The binder covered a largely helical surface, with adjoining loops, on an HTH hxlR-type domain-containing protein from Pseudomonadota. All structures and binding effects described here were computed, and none was measured.

Target sequence: MQRKRLGEDPCPIARSLDVIGDWWSLLIVREAMQGTCRFSDFQQHLGLARNILSTRLRKLVEQGVLETQPSAERGDHKEYHLTAKGRGLDPVLRALYAWGKEHLFAEA

Starting nanobody, numbered sequentially along its chain: QVQLVESGGGLVQAGGSLRLSCAASGRSVNRLVFGWFRQAPGKEREIVGAIIGYGYDTYYADSVRGRVTISRDYAQNTVYLQMNSLKPEDTAVYYCAATNSKDYYEYKKPEDYQYWGQGTQVTVSS

The predicted pose of the binder on its target:
């Protein structure tokens, strides 16, 4: 029995989850929205193991959410930058923030 | 190590407007929570407002609500405080502050902030 492929689902929500439906992809996009572009900075900010971050960044590039560019300071290092498709996730992050703030925090 | 430098203060007539800038430098400043504080002569330093939630949320003290806007330019690592309809009671030294807030709720008090600028004077004449 083959696993259902979310990327071929007729529902746009299911297709979106094929791209961003893991624990880290939207947090990586949030970091990129704030100007984070170097692997070491993503790693420091998110606390991810190198192999997990590498896999997620590669997927986001393959899916056209991020693109790579050579670093101006270090040509053997690459930077990750949002594409127009990736920037289209900003309203999703805003909705997730609003929902989480409303429902997932105890009174301080 | 993070450094904050405020600018844009000065003398303005009541009813006028002024925009303060806070240039941030240092590693990972894009992730910081930023707050604007002010201290009038003889008073304690008090919050004016803050940009929180990775830029998705803002807070404004009741005394300035509706008259101020905090905004952020990630490319320039600069935070702005736009102040409109200024009143003589807005006269104070204005400070930019920043912190690596791990407690998302703690941003209203001076002790919540790790980094501070040297301040810029705003004087509102009647």
């Amino acid at each position: 029995m083959q696993r259902k492929r979310l990327g071929e689902d007729p529902c746009p929500i299911a297709r979106s989850l094929d791209v961003i439906g893991d624990w880290w992809s939207l947090l990586i996009v949030r970091e990129a929205m704030q100007g984070t572009c170097r692997f070491s900075d993503f790693q420091q900010h998110l606390g991810l193991a190198r192999n997990i971050l590498s896999t997620r960044l590669r997927k986001l590039v393959e899916q056209g959410v991020l693109e790579t560019q050579p670093s101006a300071e270090r040509g053997d290092h690459k930077e990750y930058h949002l594409t127009a498709k990736g920037r289209g996730l900003d309203p999703v992050l805003r909705a997730l923030y609003a929902w989480g703030k409303e429902h997932l925090f105890a009174e301080a | 190590q993070v450094q904050l430098v405020e600018s844009g203060g000065g003398l303005v007539q009541a009813g006028g407007s002024l925009r303060l800038s806070c240039a941030a430098s240092g590693r990972s400043v894009n992730r910081l929570v930023f707050g604007w504080f002010r201290q009038a002569p003889g008073k304690e330093r008090e919050i004016v407002g803050a940009i929180i939630g990775y830029g998705y949320d803002t807070y404004y003290a009741d005394s300035v609500r509706g008259r101020v806007t905090i905004s952020r330019d990630y490319a320039q690592n600069t935070v702005y405080l736009q102040m409109n309809s200024l009143k003589p009671e807005d006269t104070a030294v204005y400070y930019c502050a920043a912190t690596n807030s791990k407690d998302y709720y703690e941003y209203k008090k001076p002790e919540d902030y790790q980094y501070w600028g040297q301040g810029t004077q705003v004087t509102v004449s009647s």

Initially, the binder's CDR1 loop lay against target Glu31, Gln34, Asp41 and His45. CDR2 reached target Arg30, Gln34 and the stretch from Asp90 to Lys101, while CDR3 rested around target Tyr97 and Phe105.

Once p.Ser28Glu, p.Asn100Ser and p.Tyr104Leu were introduced, the predicted interaction strengthened. In CDR3, Leu104 still packed against target Tyr97 and Phe105, without tyrosine's hydrogen bond, suggesting that a nonpolar side chain sufficed there. CDR1 Glu28 retained the hydrogen bond to target His45, and position 100 made no lasting contact. No replacement could be credited alone, and all became part of the running best.

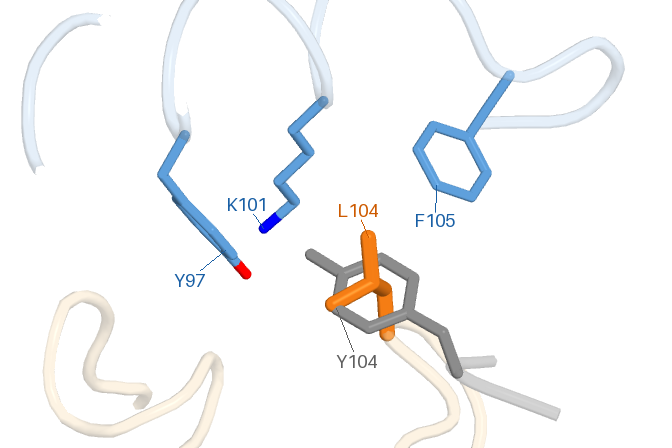
The replacement p.Tyr104Leu beside target Tyr97, Lys101 and Phe105, with the old side chain gray, the new one orange and target residues blue. The close-ups each come from a single predicted structure, whose polar contacts are dashed; the discussion ignores those that don't recur across predictions.

The outcome of p.Tyr54Leu, p.Leu104Phe and p.Tyr105Leu was a large loss of predicted binding. CDR2 Leu54 still packed against target Arg30 but no longer against Gln34. Both CDR3 positions disengaged, so the larger Phe104 did not reproduce leucine's fit.

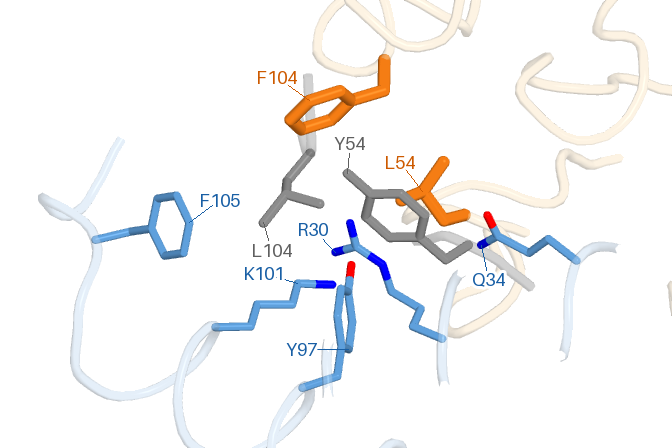
The replacements p.Tyr54Leu and p.Leu104Phe near target Arg30, Gln34, Tyr97 and Phe105.

Given p.Glu28Asn and p.Tyr56Met, the binder was expected to bind worse. Asn28 preserved the bond to target His45. In CDR2, methionine kept nonpolar contact with target Leu93 and Tyr97 but, lacking a hydroxyl, lost the hydrogen bond to Asp90. It also left target Arg94, and these losses plausibly explained the decline.

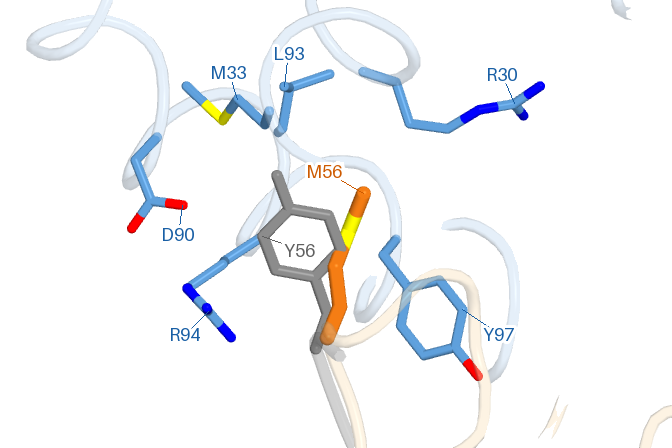
The replacement p.Tyr56Met among target Asp90, Leu93, Arg94 and Tyr97.

Following p.Asn30His, p.Gly53Asn and p.Leu104Phe, predicted binding was far weaker. No reliable pose emerged, leaving the cause unresolved. Binder Asn30 had only grazed target Gln34 and Gly35, and Gly53 had brushed Tyr97, whereas Leu104 had been packed against the target's aromatic rings.

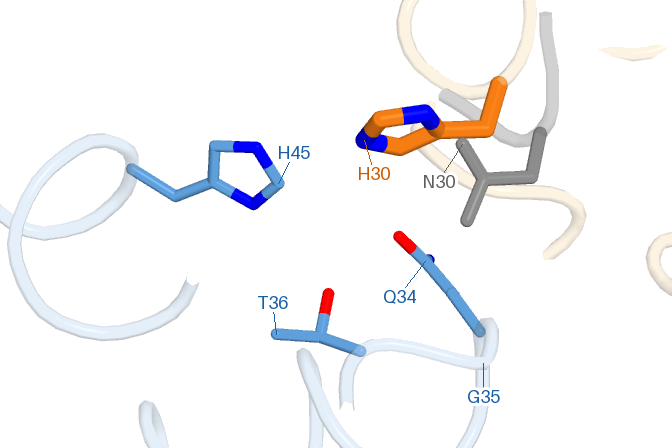
The replacement p.Asn30His near target Gln34, Gly35 and Thr36.

The variant with p.Tyr54Leu and p.Leu104Ser was modelled as binding much more loosely, again without a dependable pose. It removed the ring lying against target Arg30 and Gln34 and offered a small polar group to target Tyr97 and Phe105, probably sacrificing packing at both sites.

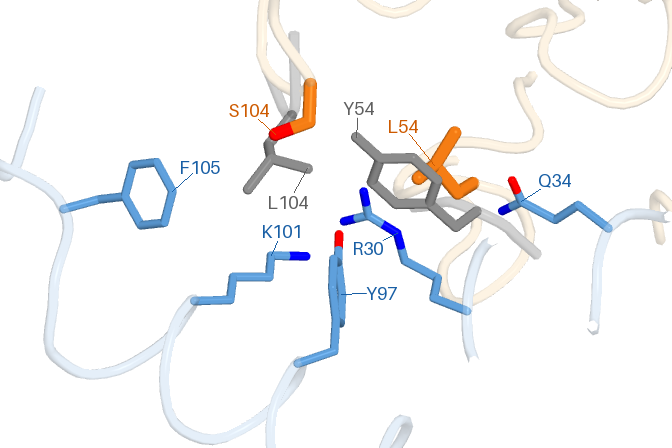
The replacements p.Tyr54Leu and p.Leu104Ser near target Arg30, Gln34, Tyr97 and Phe105.

With p.Glu28Asp, p.Gly53Trp and p.Tyr105Gly, the computed interaction weakened sharply. Asp28 still bonded to target His45, but Gly105 gave up contact with target Ala108. Trp53 packed against target Tyr97 while binder Leu104 left it and binder Tyr56 lost its bond to target Asp90, suggesting that the bulky ring displaced its neighbours.

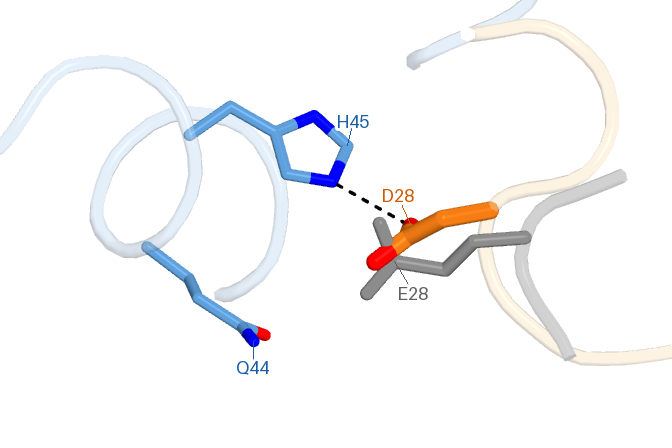
The replacement p.Glu28Asp beside target Gln44 and His45.

The result of p.Arg31Tyr and p.Glu106Gly was no real change in predicted binding, and neither was retained. CDR1 Tyr31 traded a salt bridge with target Glu31 for a hydrogen bond and packed against target Glu31, Gln34 and His45. Binder position 106 remained out of contact, while Leu104 slipped off target Tyr97.

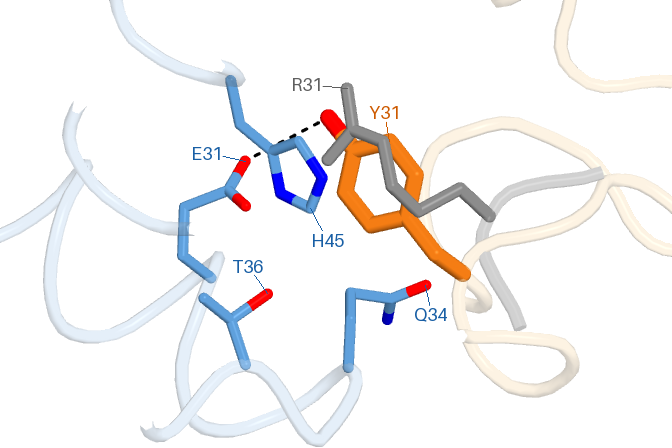
The replacement p.Arg31Tyr among target Glu31, Gln34 and His45.

Given p.Glu28Asp, p.Leu104Tyr and p.Glu111Ser, the binder was predicted to bind worse. Tyr104 hydrogen-bonded to target Tyr97 and Lys101 but left Phe105, and binder Tyr105 left target Ala108. The new polar bonds apparently did not repay the lost packing. Asp28 kept its bond to target His45, and position 111 stayed clear of the target.

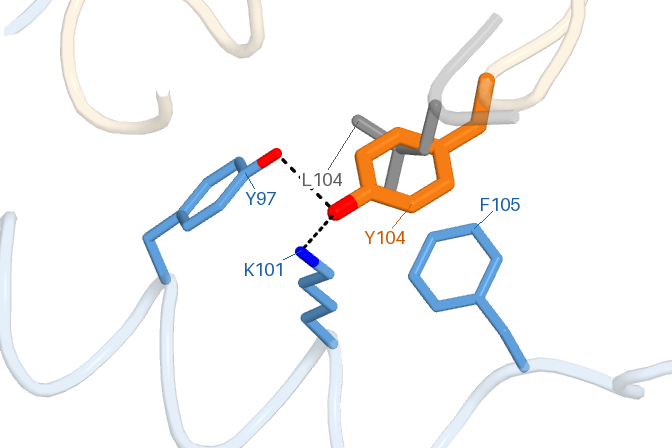
The replacement p.Leu104Tyr beside target Tyr97, Lys101 and Phe105.

Following p.Tyr56Phe and p.Asp57Ala, expected binding fell steeply and no pose was trustworthy. These CDR2 replacements removed the hydroxyl that had bonded to target Asp90 and the carboxylate that had engaged target Tyr97 and Lys101. Either loss could have been responsible.

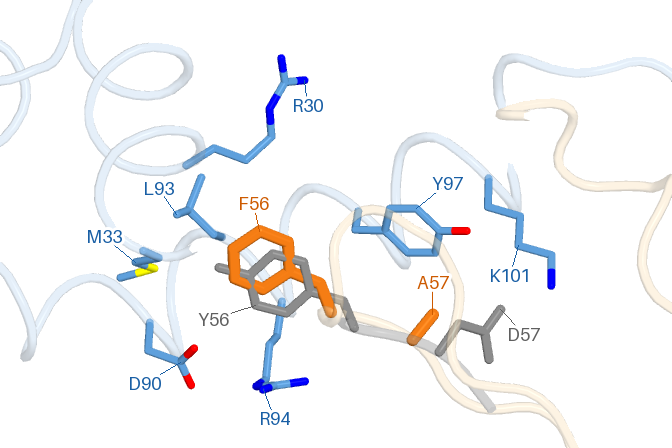
The replacements p.Tyr56Phe and p.Asp57Ala near target Asp90, Tyr97 and Lys101.

The variant carrying p.Leu104Tyr and p.Tyr105Gly bound more loosely in the prediction. Tyr104 rested on target Lys101 instead of Tyr97 and Phe105, and Gly105 lost target Ala108. CDR3 thus gave up its nonpolar partners, a likely cause.

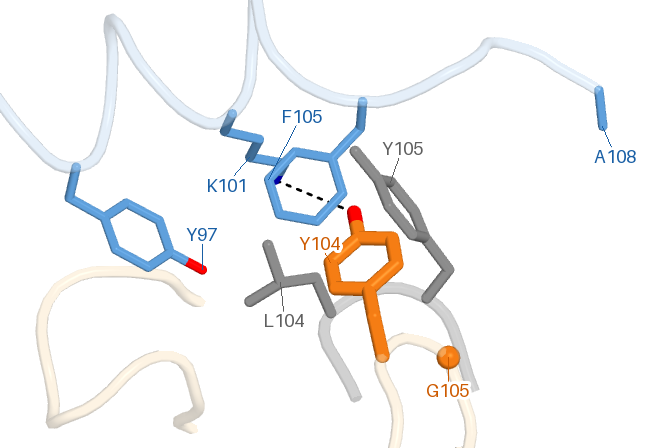
The replacements p.Leu104Tyr and p.Tyr105Gly near target Tyr97, Lys101, Phe105 and Ala108.

Once p.Tyr54Arg and p.Tyr105Asn were introduced, the modelled interaction weakened greatly. Arg54 formed a salt bridge with target Glu31, but lost tyrosine's packing and brought a positive charge close to target Arg30, where repulsion was plausible. Asn105 made no lasting contact, and binder Tyr56 lost its bond to target Asp90.

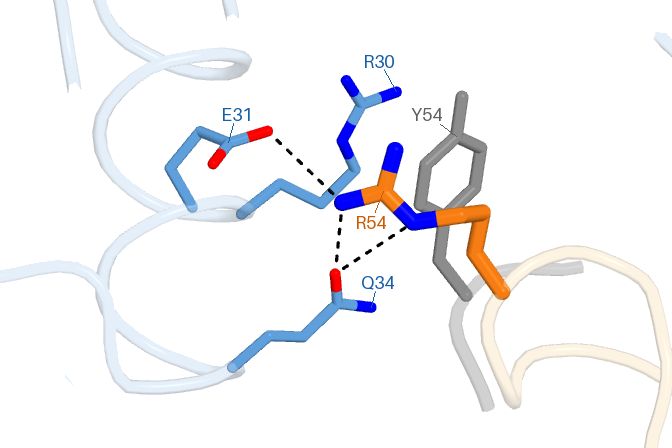
The replacement p.Tyr54Arg among target Arg30, Glu31 and Gln34.

The outcome of p.Ile52Thr, p.Leu104Phe and p.Tyr105Gly was a large predicted loss of binding. Position 52 in CDR2 had no steady partner before or after, although nearby Tyr54 lost its backbone hydrogen bond to target Gln34. Phe104 and Gly105 both disengaged, again consistent with a need for CDR3 packing.

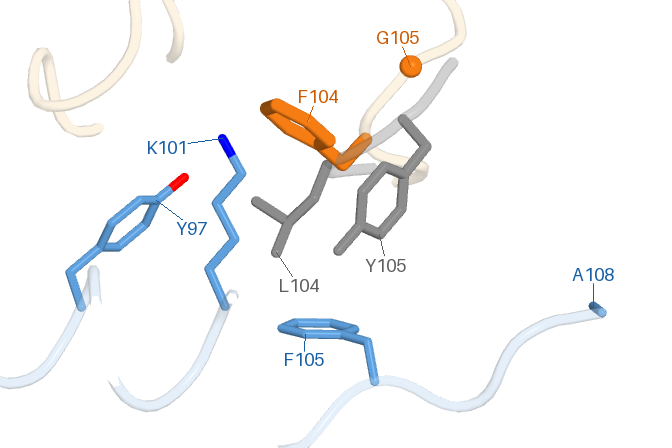
The replacements p.Leu104Phe and p.Tyr105Gly near target Tyr97, Phe105 and Ala108.

Given p.Asn30Tyr and p.Arg31Phe, the binder was expected to bind far worse. Tyr30 took over the interaction with target Glu31, while Phe31, which has no polar group, only packed against target His45. Binder Glu28 and Tyr56 lost their bonds to target His45 and Asp90, respectively, suggesting that the adjacent rings had shifted the binder.

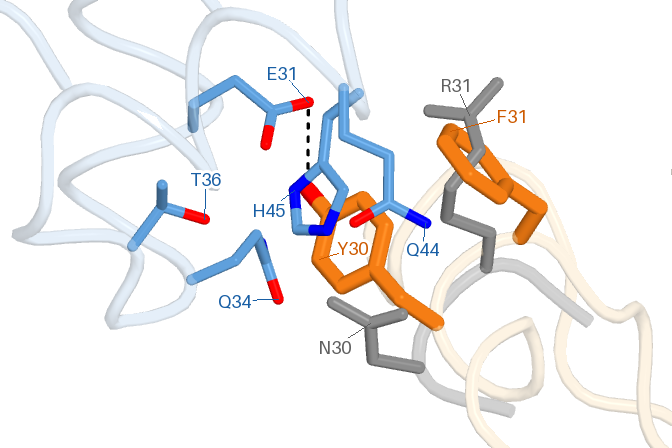
The replacements p.Asn30Tyr and p.Arg31Phe near target Glu31 and His45, with the old binder laid onto the new pose.

Following p.Glu28Arg, p.Arg31Lys and p.Asp57Arg, computed binding was much weaker, with no credible pose. Binder Glu28 and Arg31 had both bonded to target His45, and Asp57 had paired with target Lys101. Reversing the charge facing that lysine may have caused repulsion, though it was not tested alone.

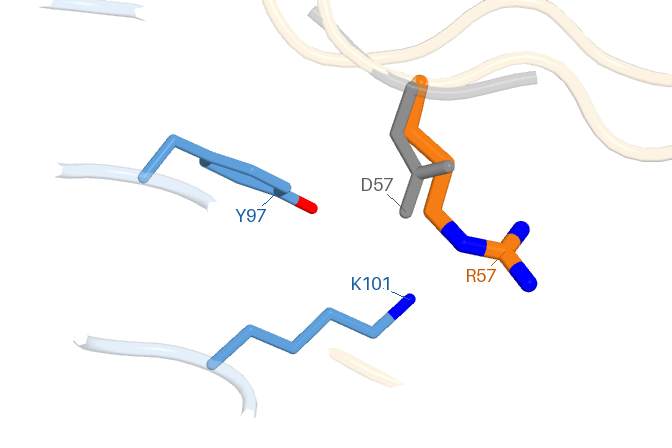
The replacement p.Asp57Arg beside target Tyr97 and Lys101, with the variant laid onto the earlier design's pose.

The variant with p.Asn30Glu, p.Gly55Arg and p.Leu104Val was predicted to bind far more loosely and could not be placed reliably. Binder Asn30 had been peripheral. Arginine introduced bulk and like charge where CDR2 Gly55 had skimmed target Arg94, and valine may have been too short to reach target Tyr97 and Phe105.

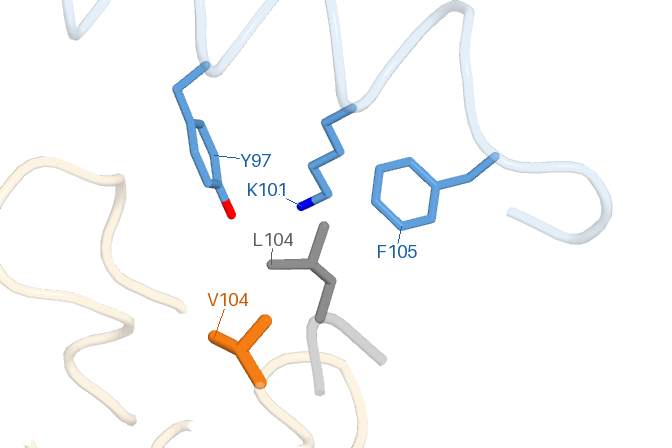
The replacement p.Leu104Val beside target Tyr97 and Phe105, with the variant laid onto the earlier design's pose.

Once p.Arg31Tyr and p.Val33Glu were introduced, the predicted interaction strengthened, and this variant became the running best. Tyr31 again replaced the salt bridge with a hydrogen bond to target Glu31 and spread its packing across Glu31, Gln34 and His45. Binder Tyr54 gained a hydrogen bond to target Arg30, and Tyr56 packed against target Asp90, although Tyr105 left target Ala108. Position 33 in CDR1 had no steady target contact. Since p.Arg31Tyr had been neutral alongside p.Glu106Gly, Glu33 may have helped indirectly, but neither replacement was isolated.

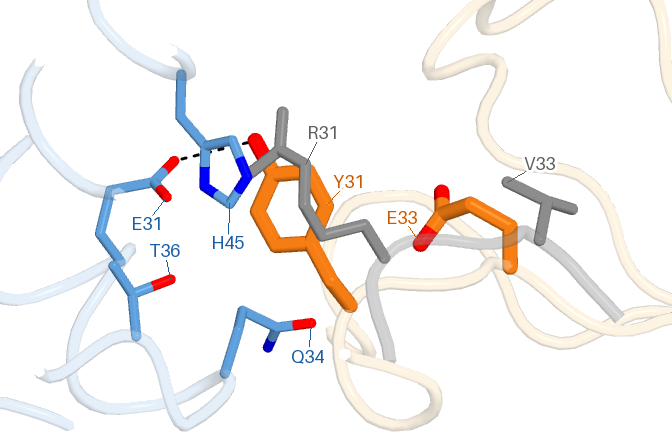
The replacements p.Arg31Tyr and p.Val33Glu near target Glu31, Gln34 and His45.

The result of p.Arg27Ser and p.Tyr54Ser was a large loss of modelled binding. CDR1 Ser27 forfeited the salt bridge with target Asp41. Ser54 hydrogen-bonded to target Gln34 but was probably too small to replace the ring's packing against Gln34 and Arg30. Binder Tyr31 and framework Tyr74 also lost their hold on target Gln34.

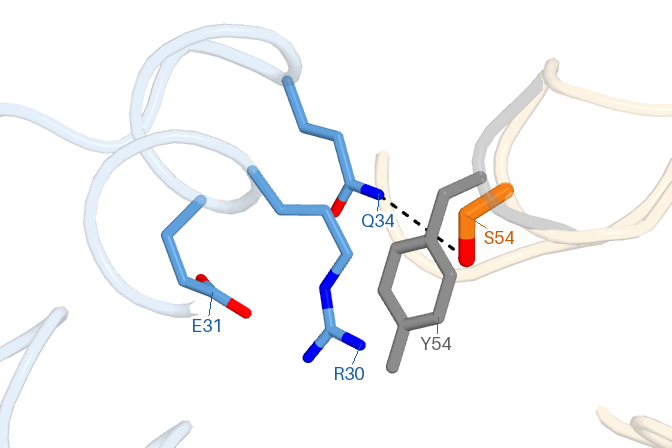
The replacement p.Tyr54Ser among target Arg30, Glu31 and Gln34.

Given p.Arg27Gln, p.Tyr54Gln and p.Asp57Tyr, the binder was expected to bind far worse, and no convincing pose was found. The charges that had paired with target Asp41 and Lys101 were removed together with the ring against target Arg30 and Gln34, so their contributions could not be separated.

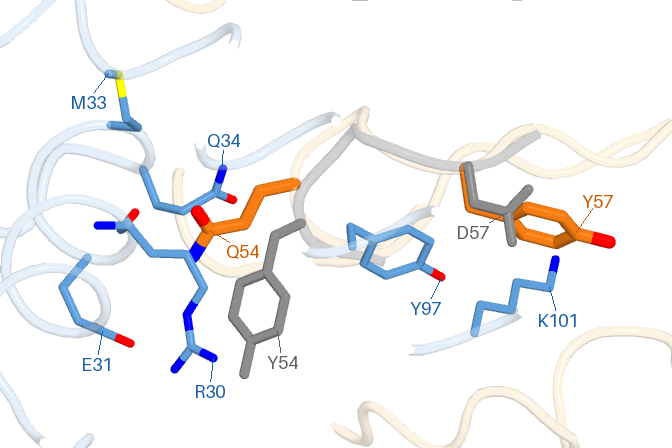
The replacements p.Tyr54Gln and p.Asp57Tyr near target Arg30, Gln34, Tyr97 and Lys101, with the variant laid onto the earlier design's pose.

The best design overall carried p.Ser28Glu, p.Arg31Tyr, p.Val33Glu, p.Asn100Ser and p.Tyr104Leu. It was predicted to bind far better than the starting nanobody, with moderate confidence in its interface.

Final sequence: QVQLVESGGGLVQAGGSLRLSCAASGREVNYLEFGWFRQAPGKEREIVGAIIGYGYDTYYADSVRGRVTISRDYAQNTVYLQMNSLKPEDTAVYYCAATSSKDLYEYKKPEDYQYWGQGTQVTVSS

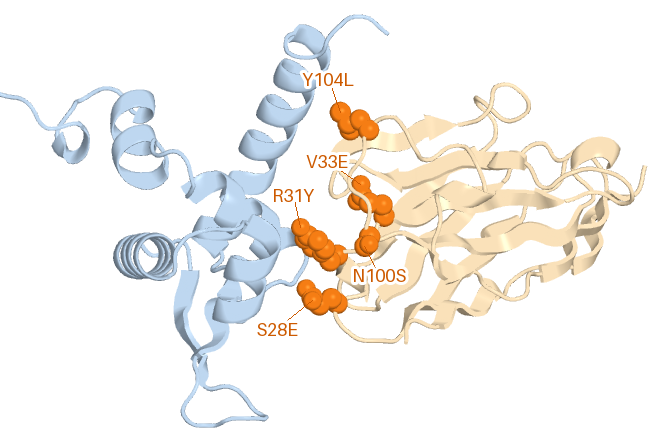
The whole final complex, with the target pale blue, the binder pale orange and side chains that differ from the start as orange spheres.

Although replacements were always tested in combination, the predictions favored a consistent arrangement. In CDR2, it comprised Tyr54 against target Arg30 and Gln34, Tyr56 packing on target Leu93, Arg94 and Tyr97 while bonding to Asp90, and an acidic residue at 57 facing target Lys101. In CDR1, it comprised Arg27 opposite target Asp41, Glu28 bonding to target His45, and Tyr31 against target Glu31, accompanied by binder Glu33. In CDR3, the predictions favored leucine at 104 against target Tyr97 and Phe105, with tyrosine beside it at 105. They disfavored variants that removed these tyrosines or salt bridges, enlarged binder positions 30, 53 or 55, put an aromatic or smaller residue at 104, or placed positive charge beside target Arg30, Arg94 or Lys101.